Tuning an antibody against a recombinase catalytic domain

The starting design is an antibody Fv that sits across helices and neighbouring strands of its target, a resolvase/invertase-type recombinase catalytic domain-containing protein from Bacillota. Every complex here is modelled, and every binding outcome is predicted from those models rather than measured.

Target sequence: MRRKKKTIECIEYLSVSAPLDKVDRLEDKQSKYIHEYVKNKEYMIVGTERRHGFSQNDVDRQWHQIVDKIKKKQVDGVIVANMSVITDNLIDAFVKIAQVQAAGGIIVTVDDGRLAMQLRGF

Starting design: VH: QVQLVQSGAEVKKPGASVKVSCKAFGYTDDYYYIHWVRQAPGQGLEWVGWIYLLNGNTNYAQKFQGRVTMTRDTSISTAYMELSRLRSDDTAVYYCARQKVSSNRLDIWGQGTMVTVSS VL: DIQMTQSPSSVSASVGDRVTIACRASESIFMQLNWYQQRPGKAPQLLIYAASGLHSGVPSRFSGSGSGTDFTLTINSLQPEDFATYYCQQYYGKYRTFGGGTKLEIK

The two are predicted to dock like this:
Amino acid sequence: MRRKKKTIECIEYLSVSAPLDKVDRLEDKQSKYIHEYVKNKEYMIVGTERRHGFSQNDVDRQWHQIVDKIKKKQVDGVIVANMSVITDNLIDAFVKIAQVQAAGGIIVTVDDGRLAMQLRGF
Amino acid sequence: QVQLVQSGAEVKKPGASVKVSCKAFGYTDDYYYIHWVRQAPGQGLEWVGWIYLLNGNTNYAQKFQGRVTMTRDTSISTAYMELSRLRSDDTAVYYCARQKVSSNRLDIWGQGTMVTVSS
Amino acid sequence: DIQMTQSPSSVSASVGDRVTIACRASESIFMQLNWYQQRPGKAPQLLIYAASGLHSGVPSRFSGSGSGTDFTLTINSLQPEDFATYYCQQYYGKYRTFGGGTKLEIK
Repeated sequence: MRRKKKTIECIEYLSVSAPLDKVDRLEDKQSKYIHEYVKNKEYMIVGTERRHGFSQNDVDRQWHQIVDKIKKKQVDGVIVANMSVITDNLIDAFVKIAQVQAAGGIIVTVDDGRLAMQLRGF
Repeated sequence: QVQLVQSGAEVKKPGASVKVSCKAFGYTDDYYYIHWVRQAPGQGLEWVGWIYLLNGNTNYAQKFQGRVTMTRDTSISTAYMELSRLRSDDTAVYYCARQKVSSNRLDIWGQGTMVTVSS
Repeated sequence: DIQMTQSPSSVSASVGDRVTIACRASESIFMQLNWYQQRPGKAPQLLIYAASGLHSGVPSRFSGSGSGTDFTLTINSLQPEDFATYYCQQYYGKYRTFGGGTKLEIK
């Protein structure tokens, strides 16, 4: 179903590298950073997902779940602080961005704004 | 310490509107959602929607689209829910509950406001 | 909307018993489920978040498990204060939905 509203509904994804006793506070800080960015923009945060544990496999699993929501038209996109919270690997970052775009969604990083990657080169 | 205090009980006739308030105490910022959840006598919990205090964005359950309006006044840390065209089956206790932006849980609840709709 | 079905609707048990309450989602919700306790005449209170996370101050006799569509709340060694109604709630979809509740009564 096609939406006529200007509002773009997004999942925020939170991931911090921190000892377990500090993770909640730092995730709260990261969430506020994202929410401040979108405060007066067309984005509406309708859900929050966070890294489960510290493994890249956990992040990859969550990312696939977010992409599936986008394919199903349950949300329009995903917002992160920057791609480094998702992956250290530059190629993996581009793959993850492409997965969102191929599903028909948008991806926003607070540090870089709305991403519109071209497949011509890096 | 951190708490939500709701306005008092209301008695309304069918066709009228009701506006319930939910004032937050002990908060230092506006980075939270206020959810509204109702409970008819002897029944379960039913989600009505939420309002985001920072920017006023709302998300209403489909059942209430067109009849519910949620607003807020950040200067007094207060959220409001207005339900219009009341029917007898809108008789319920209406709760407000908080969700912080970094979580997905309703960790603080108001005391509830009884709304009775009768002819 | 994602429908949440709880079972049983009520259960009778004695202090010291172990009780298991089930919640089923109409579609996979991953682990995006909370449990709430409501004592008679009181507002609900958070017990479990993210299917298995124990909320601060909740006794360790409460535990949650499950993922996908099938979830359980387990109460070990029931205490008098545990006689209440329990609700599951999903947050996977845009709209939140609660289960119908399970009333836990003293035998």

Numbering is sequential along each chain. Antibody residues are marked heavy-chain or light-chain, and all others are the target's. The heavy-chain loops gather around the target helix bearing Lys32, His35, Glu36 and Lys39, and reach the strand from Met44 to Arg50. The light-chain loops meet target Glu9, Glu49, Gln65 and Lys69. Each step tries one or more swaps on the incumbent, the best design so far.

Step 1. Heavy-chain Ser103 only grazes target Arg50. What does S103P do?

Result: The variant ranks far lower and is dropped. It cannot be placed reliably on the target. Proline restricts the backbone and removes its amide hydrogen, which may distort the third heavy-chain loop.

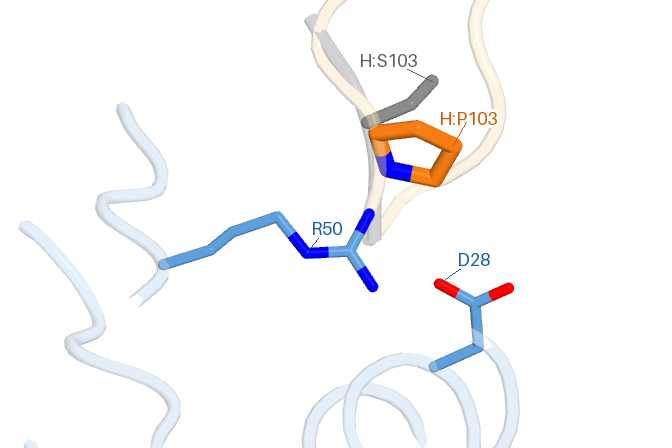
Heavy-chain S103P, with the old side chain gray, the new one orange, and target Asp28 and Arg50 blue. The close-ups each come from a single predicted structure, whose polar contacts are dashed; a bond that most other predictions lack is treated as absent in the text.

Step 2. Heavy-chain Tyr31 lies against target Lys32 and His35 and hydrogen-bonds to Glu36. Heavy-chain Tyr33 also touches His35, while light-chain Tyr92 holds Lys69 through packing and a backbone hydrogen bond. What follows from heavy-chain Y31Q and Y33L with light-chain Y92Q?

Result: Predicted binding is much weaker, and no dependable pose emerges. Losing three aromatic rings probably removes too much packing surface, though their shares cannot be separated.

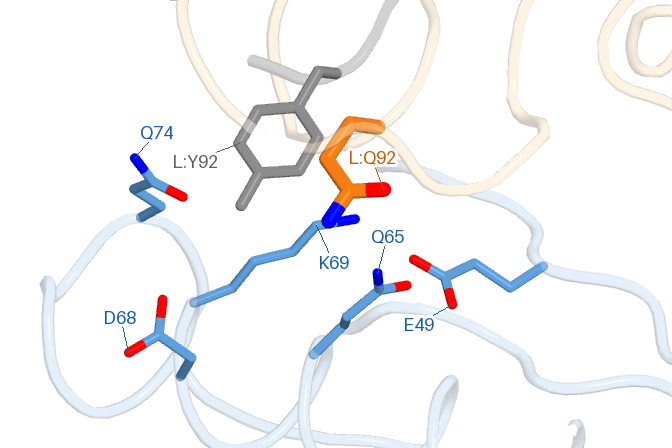
Light-chain Y92Q beside target Gln65, Asp68, Lys69 and Gln74.

Step 3. Heavy-chain Tyr33 and Tyr52 both rest on target His35, the latter adding a hydrogen bond, and light-chain Lys94 forms a salt bridge with Glu9. How do heavy-chain Y33E and Y52Q fare with light-chain K94N?

Result: The predicted effect is strongly negative, and the binding geometry is uncertain. Stripping rings from around His35 while removing a charge pair may loosen both chains' hold.

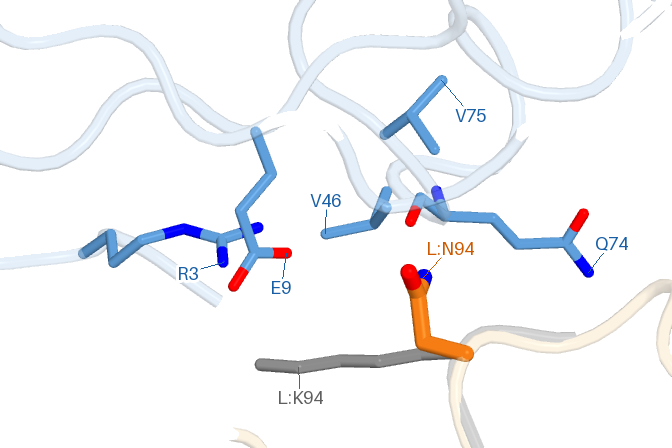
Light-chain K94N, laid onto the earlier pose, near target Arg3, Glu9 and Val46.

Step 4. Heavy-chain Lys100 has no lasting contact with the target. Does K100R change the ranking?

Result: The ranking is about level, so the incumbent stays. The arginine pairs with target Asp28, and heavy-chain Arg105 with Asp24. Heavy-chain Val101 gains contact with Lys32 but loses its backbone bond to Thr48. Exposed salt bridges may barely repay the cost of displacing water.

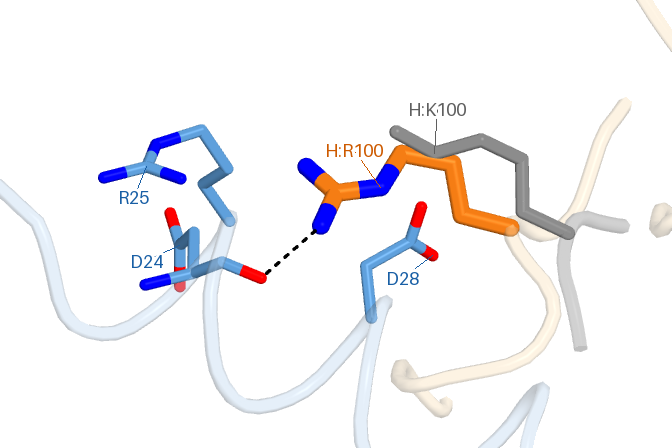
Heavy-chain K100R with target Asp24, Arg25 and Asp28.

Step 5. Heavy-chain Thr58 brushes target Met44, as heavy-chain Ser103 does Arg50. What comes of T58S with S103T?

Result: The pair is expected to enhance affinity and becomes the incumbent. Both new residues touch only lightly, the threonine now at target Thr48. Elsewhere, hydrogen bonds appear from heavy-chain Ser102 to Ser31, light-chain Tyr92 to Asp68 and light-chain Lys94 to Gln74, while heavy-chain Val101 loses its backbone bonds. The benefit may come from the interface settling differently.

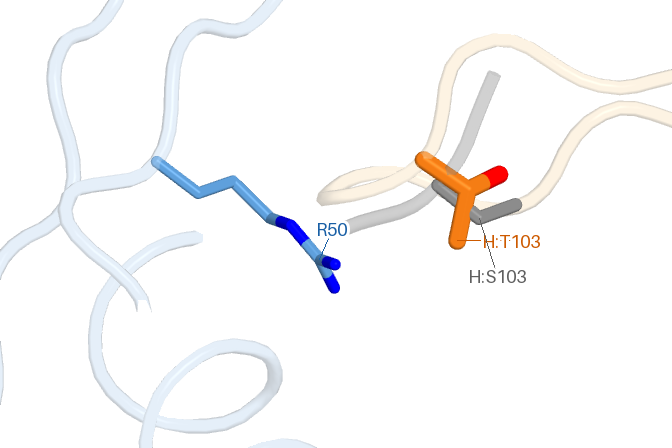
Heavy-chain S103T next to target Arg50.

Step 6. Heavy-chain Val101 leans on target His35. What happens with V101T?

Result: Predicted binding is essentially unchanged, and valine stays. Threonine keeps the His35 contact and bonds to target Ser31, while heavy-chain Lys100 pairs with Asp28. However, heavy-chain Ser102 loses its own bond to Ser31, so the changes may cancel.

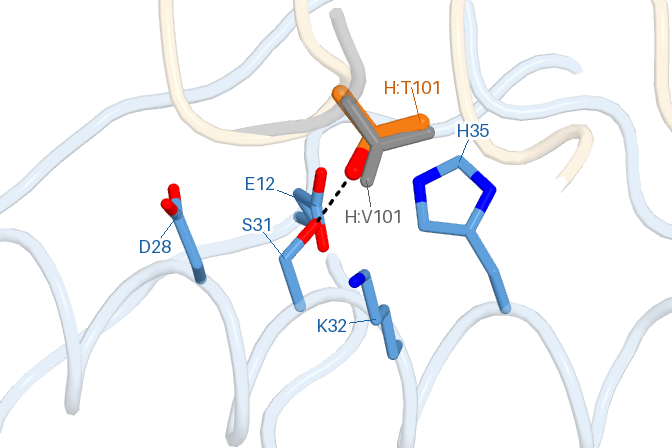
Heavy-chain V101T among target Ser31, Lys32 and His35.

Step 7. Heavy-chain Tyr31 contacts target Lys32, His35 and Glu36, heavy-chain Ser102 bonds to Asp28 and Ser31, and light-chain Arg96 bonds to the Val46 backbone. Where do heavy-chain Y31L and S102D with light-chain R96Y rank?

Result: They rank far lower, without a trustworthy pose. Aspartate beside target Asp28 could be repelled, but the other swaps also remove hydrogen-bonding groups.

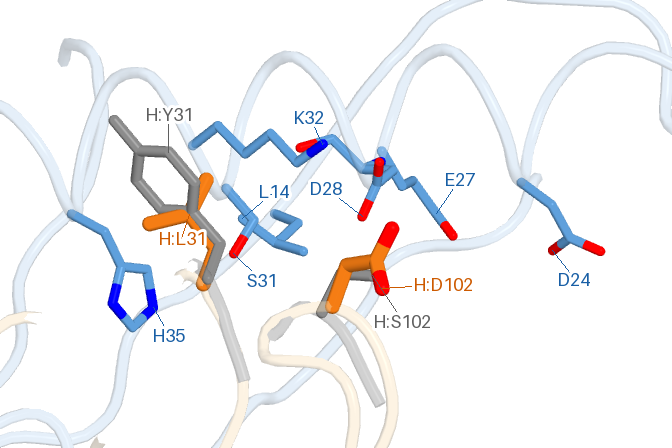
Heavy-chain S102D and Y31L, laid onto the earlier pose, near target Asp28, Ser31, Lys32 and His35.

Step 8. Heavy-chain Tyr31 has the same helix contacts, and heavy-chain Tyr33 now bonds to the backbone of target Ile45. What is the effect of Y31A with Y33F?

Result: These swaps are expected to reduce affinity sharply, and the complex is poorly defined. Alanine gives up a ring and both swaps remove a bonding hydroxyl, so either could be responsible.

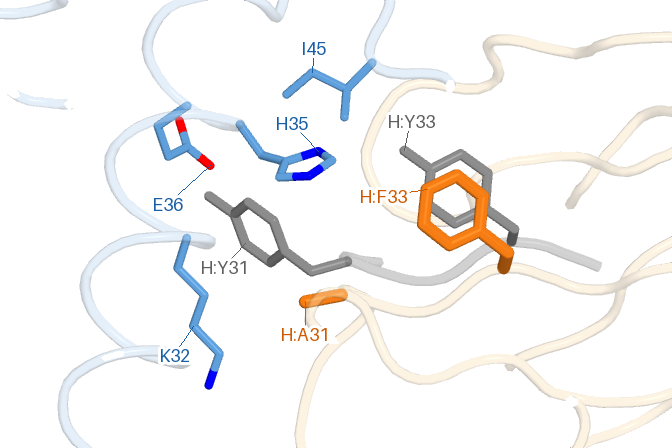
Heavy-chain Y31A and Y33F with target Lys32, His35, Glu36 and Ile45.

Step 9. Heavy-chain Asp29 forms a salt bridge with target Lys32, which heavy-chain Tyr31 also touches, and light-chain Arg96 bonds to Val46. How about heavy-chain D29P and Y31G with light-chain R96K?

Result: Much weaker binding is predicted, with no clear placement. Proline and glycine may reshape the first heavy-chain loop as well as erase its contacts. Every variant lacking heavy-chain Tyr31 has fared badly, although none changes it alone.

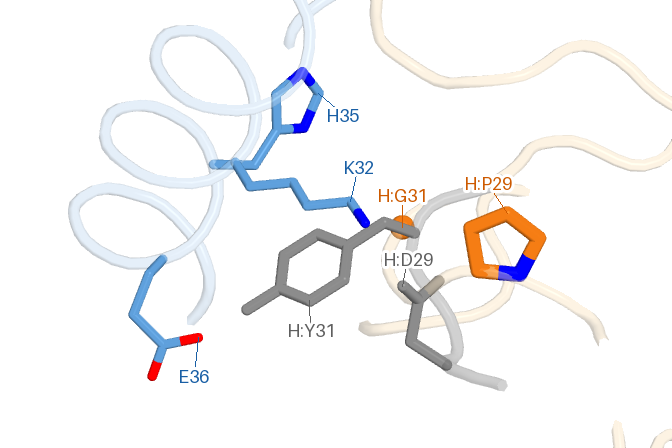
Heavy-chain Y31G and D29P, laid onto the earlier pose, facing target Lys32, His35 and Glu36.

Step 10. Light-chain Tyr92 bonds to target Asp68 and lies along Lys69. What does Y92R bring?

Result: The predicted effect is large and negative. Arginine bonds to the Gln65 backbone and still contacts Lys69, but puts a positive charge beside that lysine, so repulsion is a likely cause. Backbone bonds from heavy-chain Ser102 to Ser31 and light-chain Lys94 to Gln74 also vanish.

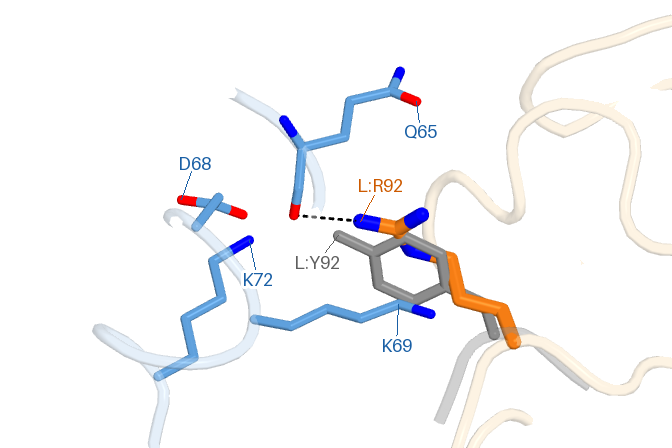
Light-chain Y92R near target Gln65, Asp68, Lys69 and Lys72.

Step 11. Heavy-chain Asn55 makes glancing contact with target Lys39. How does N55Y compare?

Result: It ranks far below the incumbent and finds no convincing pose. The light original contact does not explain this, though there may be no room for a ring.

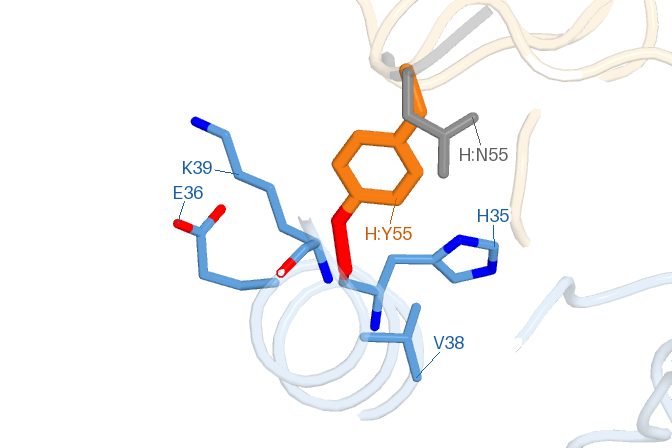
Heavy-chain N55Y beside target His35, Glu36, Val38 and Lys39.

Step 12. Heavy-chain Ser102 touches and hydrogen-bonds to target Asp28, and its backbone bonds to Ser31. What does S102G do?

Result: Predicted binding is stronger, making this the incumbent. Glycine gives up Asp28, but its backbone bonds to both Ser31 and Arg50, and heavy-chain Arg105 no longer sits close to the like-charged Arg50. A smaller, more flexible residue probably lets the loop fit better.

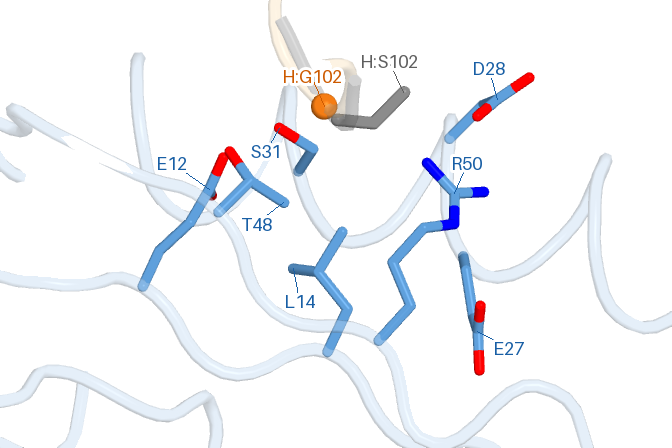
Heavy-chain S102G among target Asp28, Ser31, Thr48 and Arg50.

Step 13. Heavy-chain Leu54 rests against target His35 and Lys39, and light-chain Tyr92 against Lys69. What follows from heavy-chain L54Q with light-chain Y92Q?

Result: The combination is expected to reduce affinity greatly. Each glutamine still touches its lysine, but heavy-chain Gln54 loses His35 and light-chain Gln92 loses the backbone bond to Lys69. Heavy-chain Tyr52 and Asn55 lose hydrogen bonds too. New contacts, including a bond from heavy-chain Tyr33 to His35, apparently cannot replace the nonpolar packing.

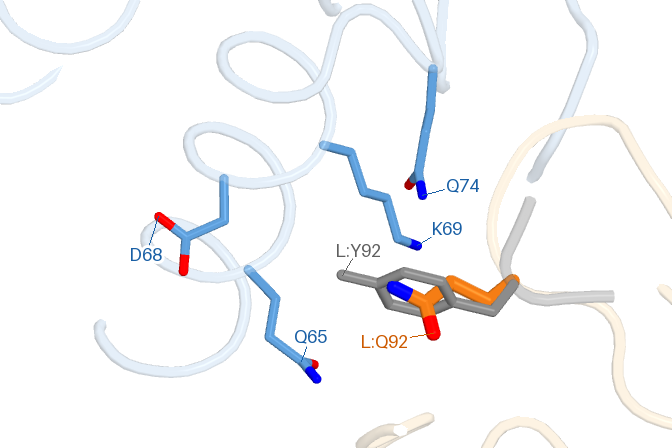
Light-chain Y92Q with target Gln65, Asp68, Lys69 and Gln74.

Step 14. Heavy-chain Ser58 skims target Met44, heavy-chain Gly102 bonds to Ser31 and Arg50, and heavy-chain Asn104 touches Thr48 and bonds to its backbone. How do S58R, G102D and N104R fare?

Result: This variant ranks much lower, and its pose is unresolved. Larger, charged side chains may crowd the closely fitted loop, and aspartate would again lie near target Asp28.

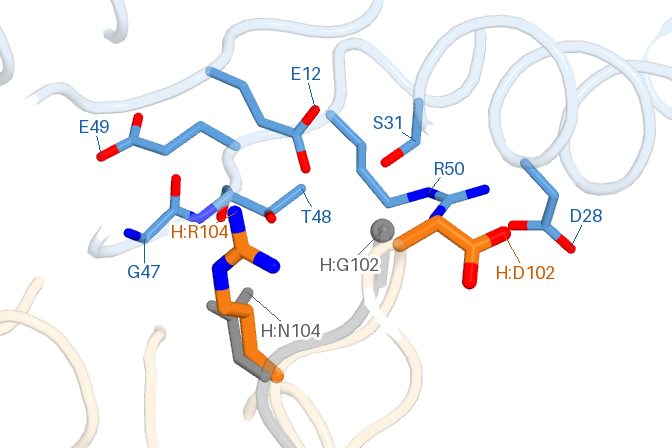
Heavy-chain N104R and G102D, laid onto the earlier pose, near target Asp28, Ser31, Thr48 and Arg50.

Step 15. Heavy-chain Tyr52 touches and bonds to target His35, heavy-chain Asn57 rests on Met44, and light-chain Phe30 on Gln65. What comes of heavy-chain Y52L and N57Q with light-chain F30S?

Result: The predicted effect is positive, and all three carry forward. Leucine keeps the His35 packing, while heavy-chain Tyr33 now supplies the hydrogen bond. The longer glutamine retains Met44 and reaches the Tyr43 backbone, and serine bonds to Gln65. Better-matched polar contacts may explain the gain, but no single swap can be credited.

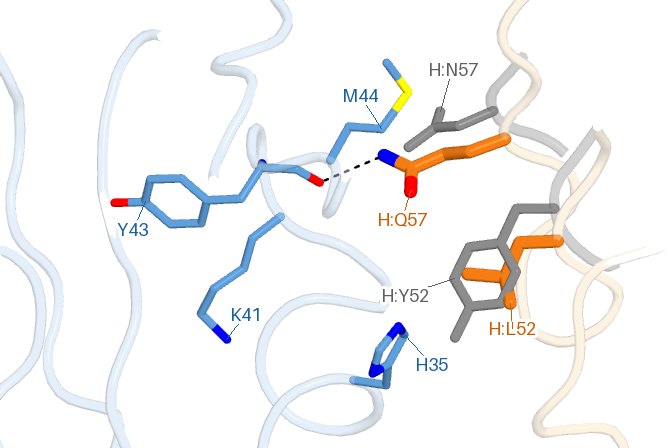
Heavy-chain N57Q and Y52L with target His35, Lys41, Tyr43 and Met44.

Step 16. Heavy-chain Ser58 still only skims target Met44. What does S58T, restoring the original residue, do?

Result: The predicted effect is neutral, so serine stays. Threonine touches Met44 just as lightly. This suggests that heavy-chain S103T mattered more in step 5, although the surrounding design has since changed.

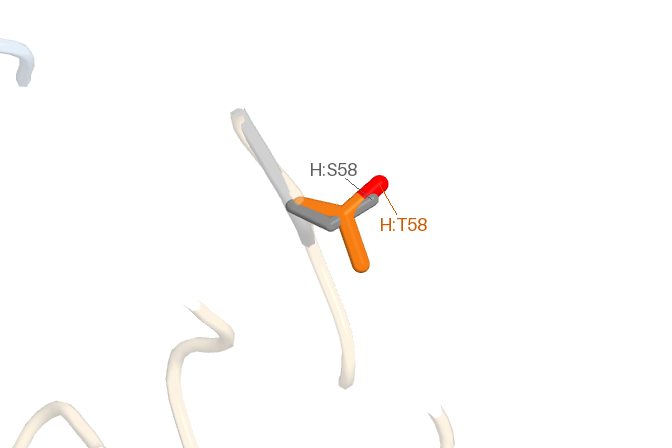
Heavy-chain S58T, with no target residue close enough to draw.

The best design comes from step 15 and carries heavy-chain Y52L, N57Q, T58S, S102G and S103T with light-chain F30S. It ranks far higher than the start, and its interface is predicted with confidence.

Final design: VH: QVQLVQSGAEVKKPGASVKVSCKAFGYTDDYYYIHWVRQAPGQGLEWVGWILLLNGQSNYAQKFQGRVTMTRDTSISTAYMELSRLRSDDTAVYYCARQKVGTNRLDIWGQGTMVTVSS VL: DIQMTQSPSSVSASVGDRVTIACRASESISMQLNWYQQRPGKAPQLLIYAASGLHSGVPSRFSGSGSGTDFTLTINSLQPEDFATYYCQQYYGKYRTFGGGTKLEIK

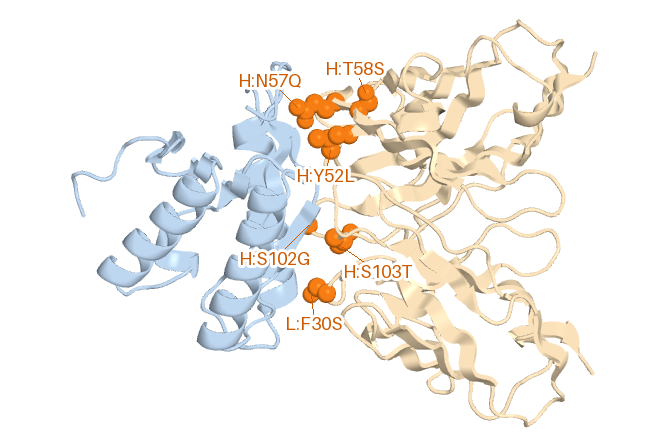
The whole final complex, with the target pale blue, the binder pale orange, and side chains that differ from the start as orange spheres.

The predictions favor nonpolar cover over the target helix around His35, supplied by heavy-chain Leu52, Leu54 and Val101. Polar partners surround it: heavy-chain Asp29 for Lys32, heavy-chain Tyr31 for Glu36 and heavy-chain Tyr33 for His35. Along the strand, they favor heavy-chain Trp50 over Met44 and Val46, with heavy-chain Gln57 and Asn104 and light-chain Arg96 bonding to the target backbone. Light-chain Ser30 suits Gln65, and light-chain Lys94 pairs with Glu9. These preferences rest mostly on modelled contacts and grouped swaps.

Single swaps give firmer guidance, favoring heavy-chain Gly102, a compact heavy-chain Asn55, and the uncharged ring of light-chain Tyr92 against Lys69. The predictions argue against proline at heavy-chain 103, a bulky ring at heavy-chain 55 and positive charge at light-chain 92, and less directly against aspartate at heavy-chain 102 or giving up heavy-chain Tyr31 and Tyr33.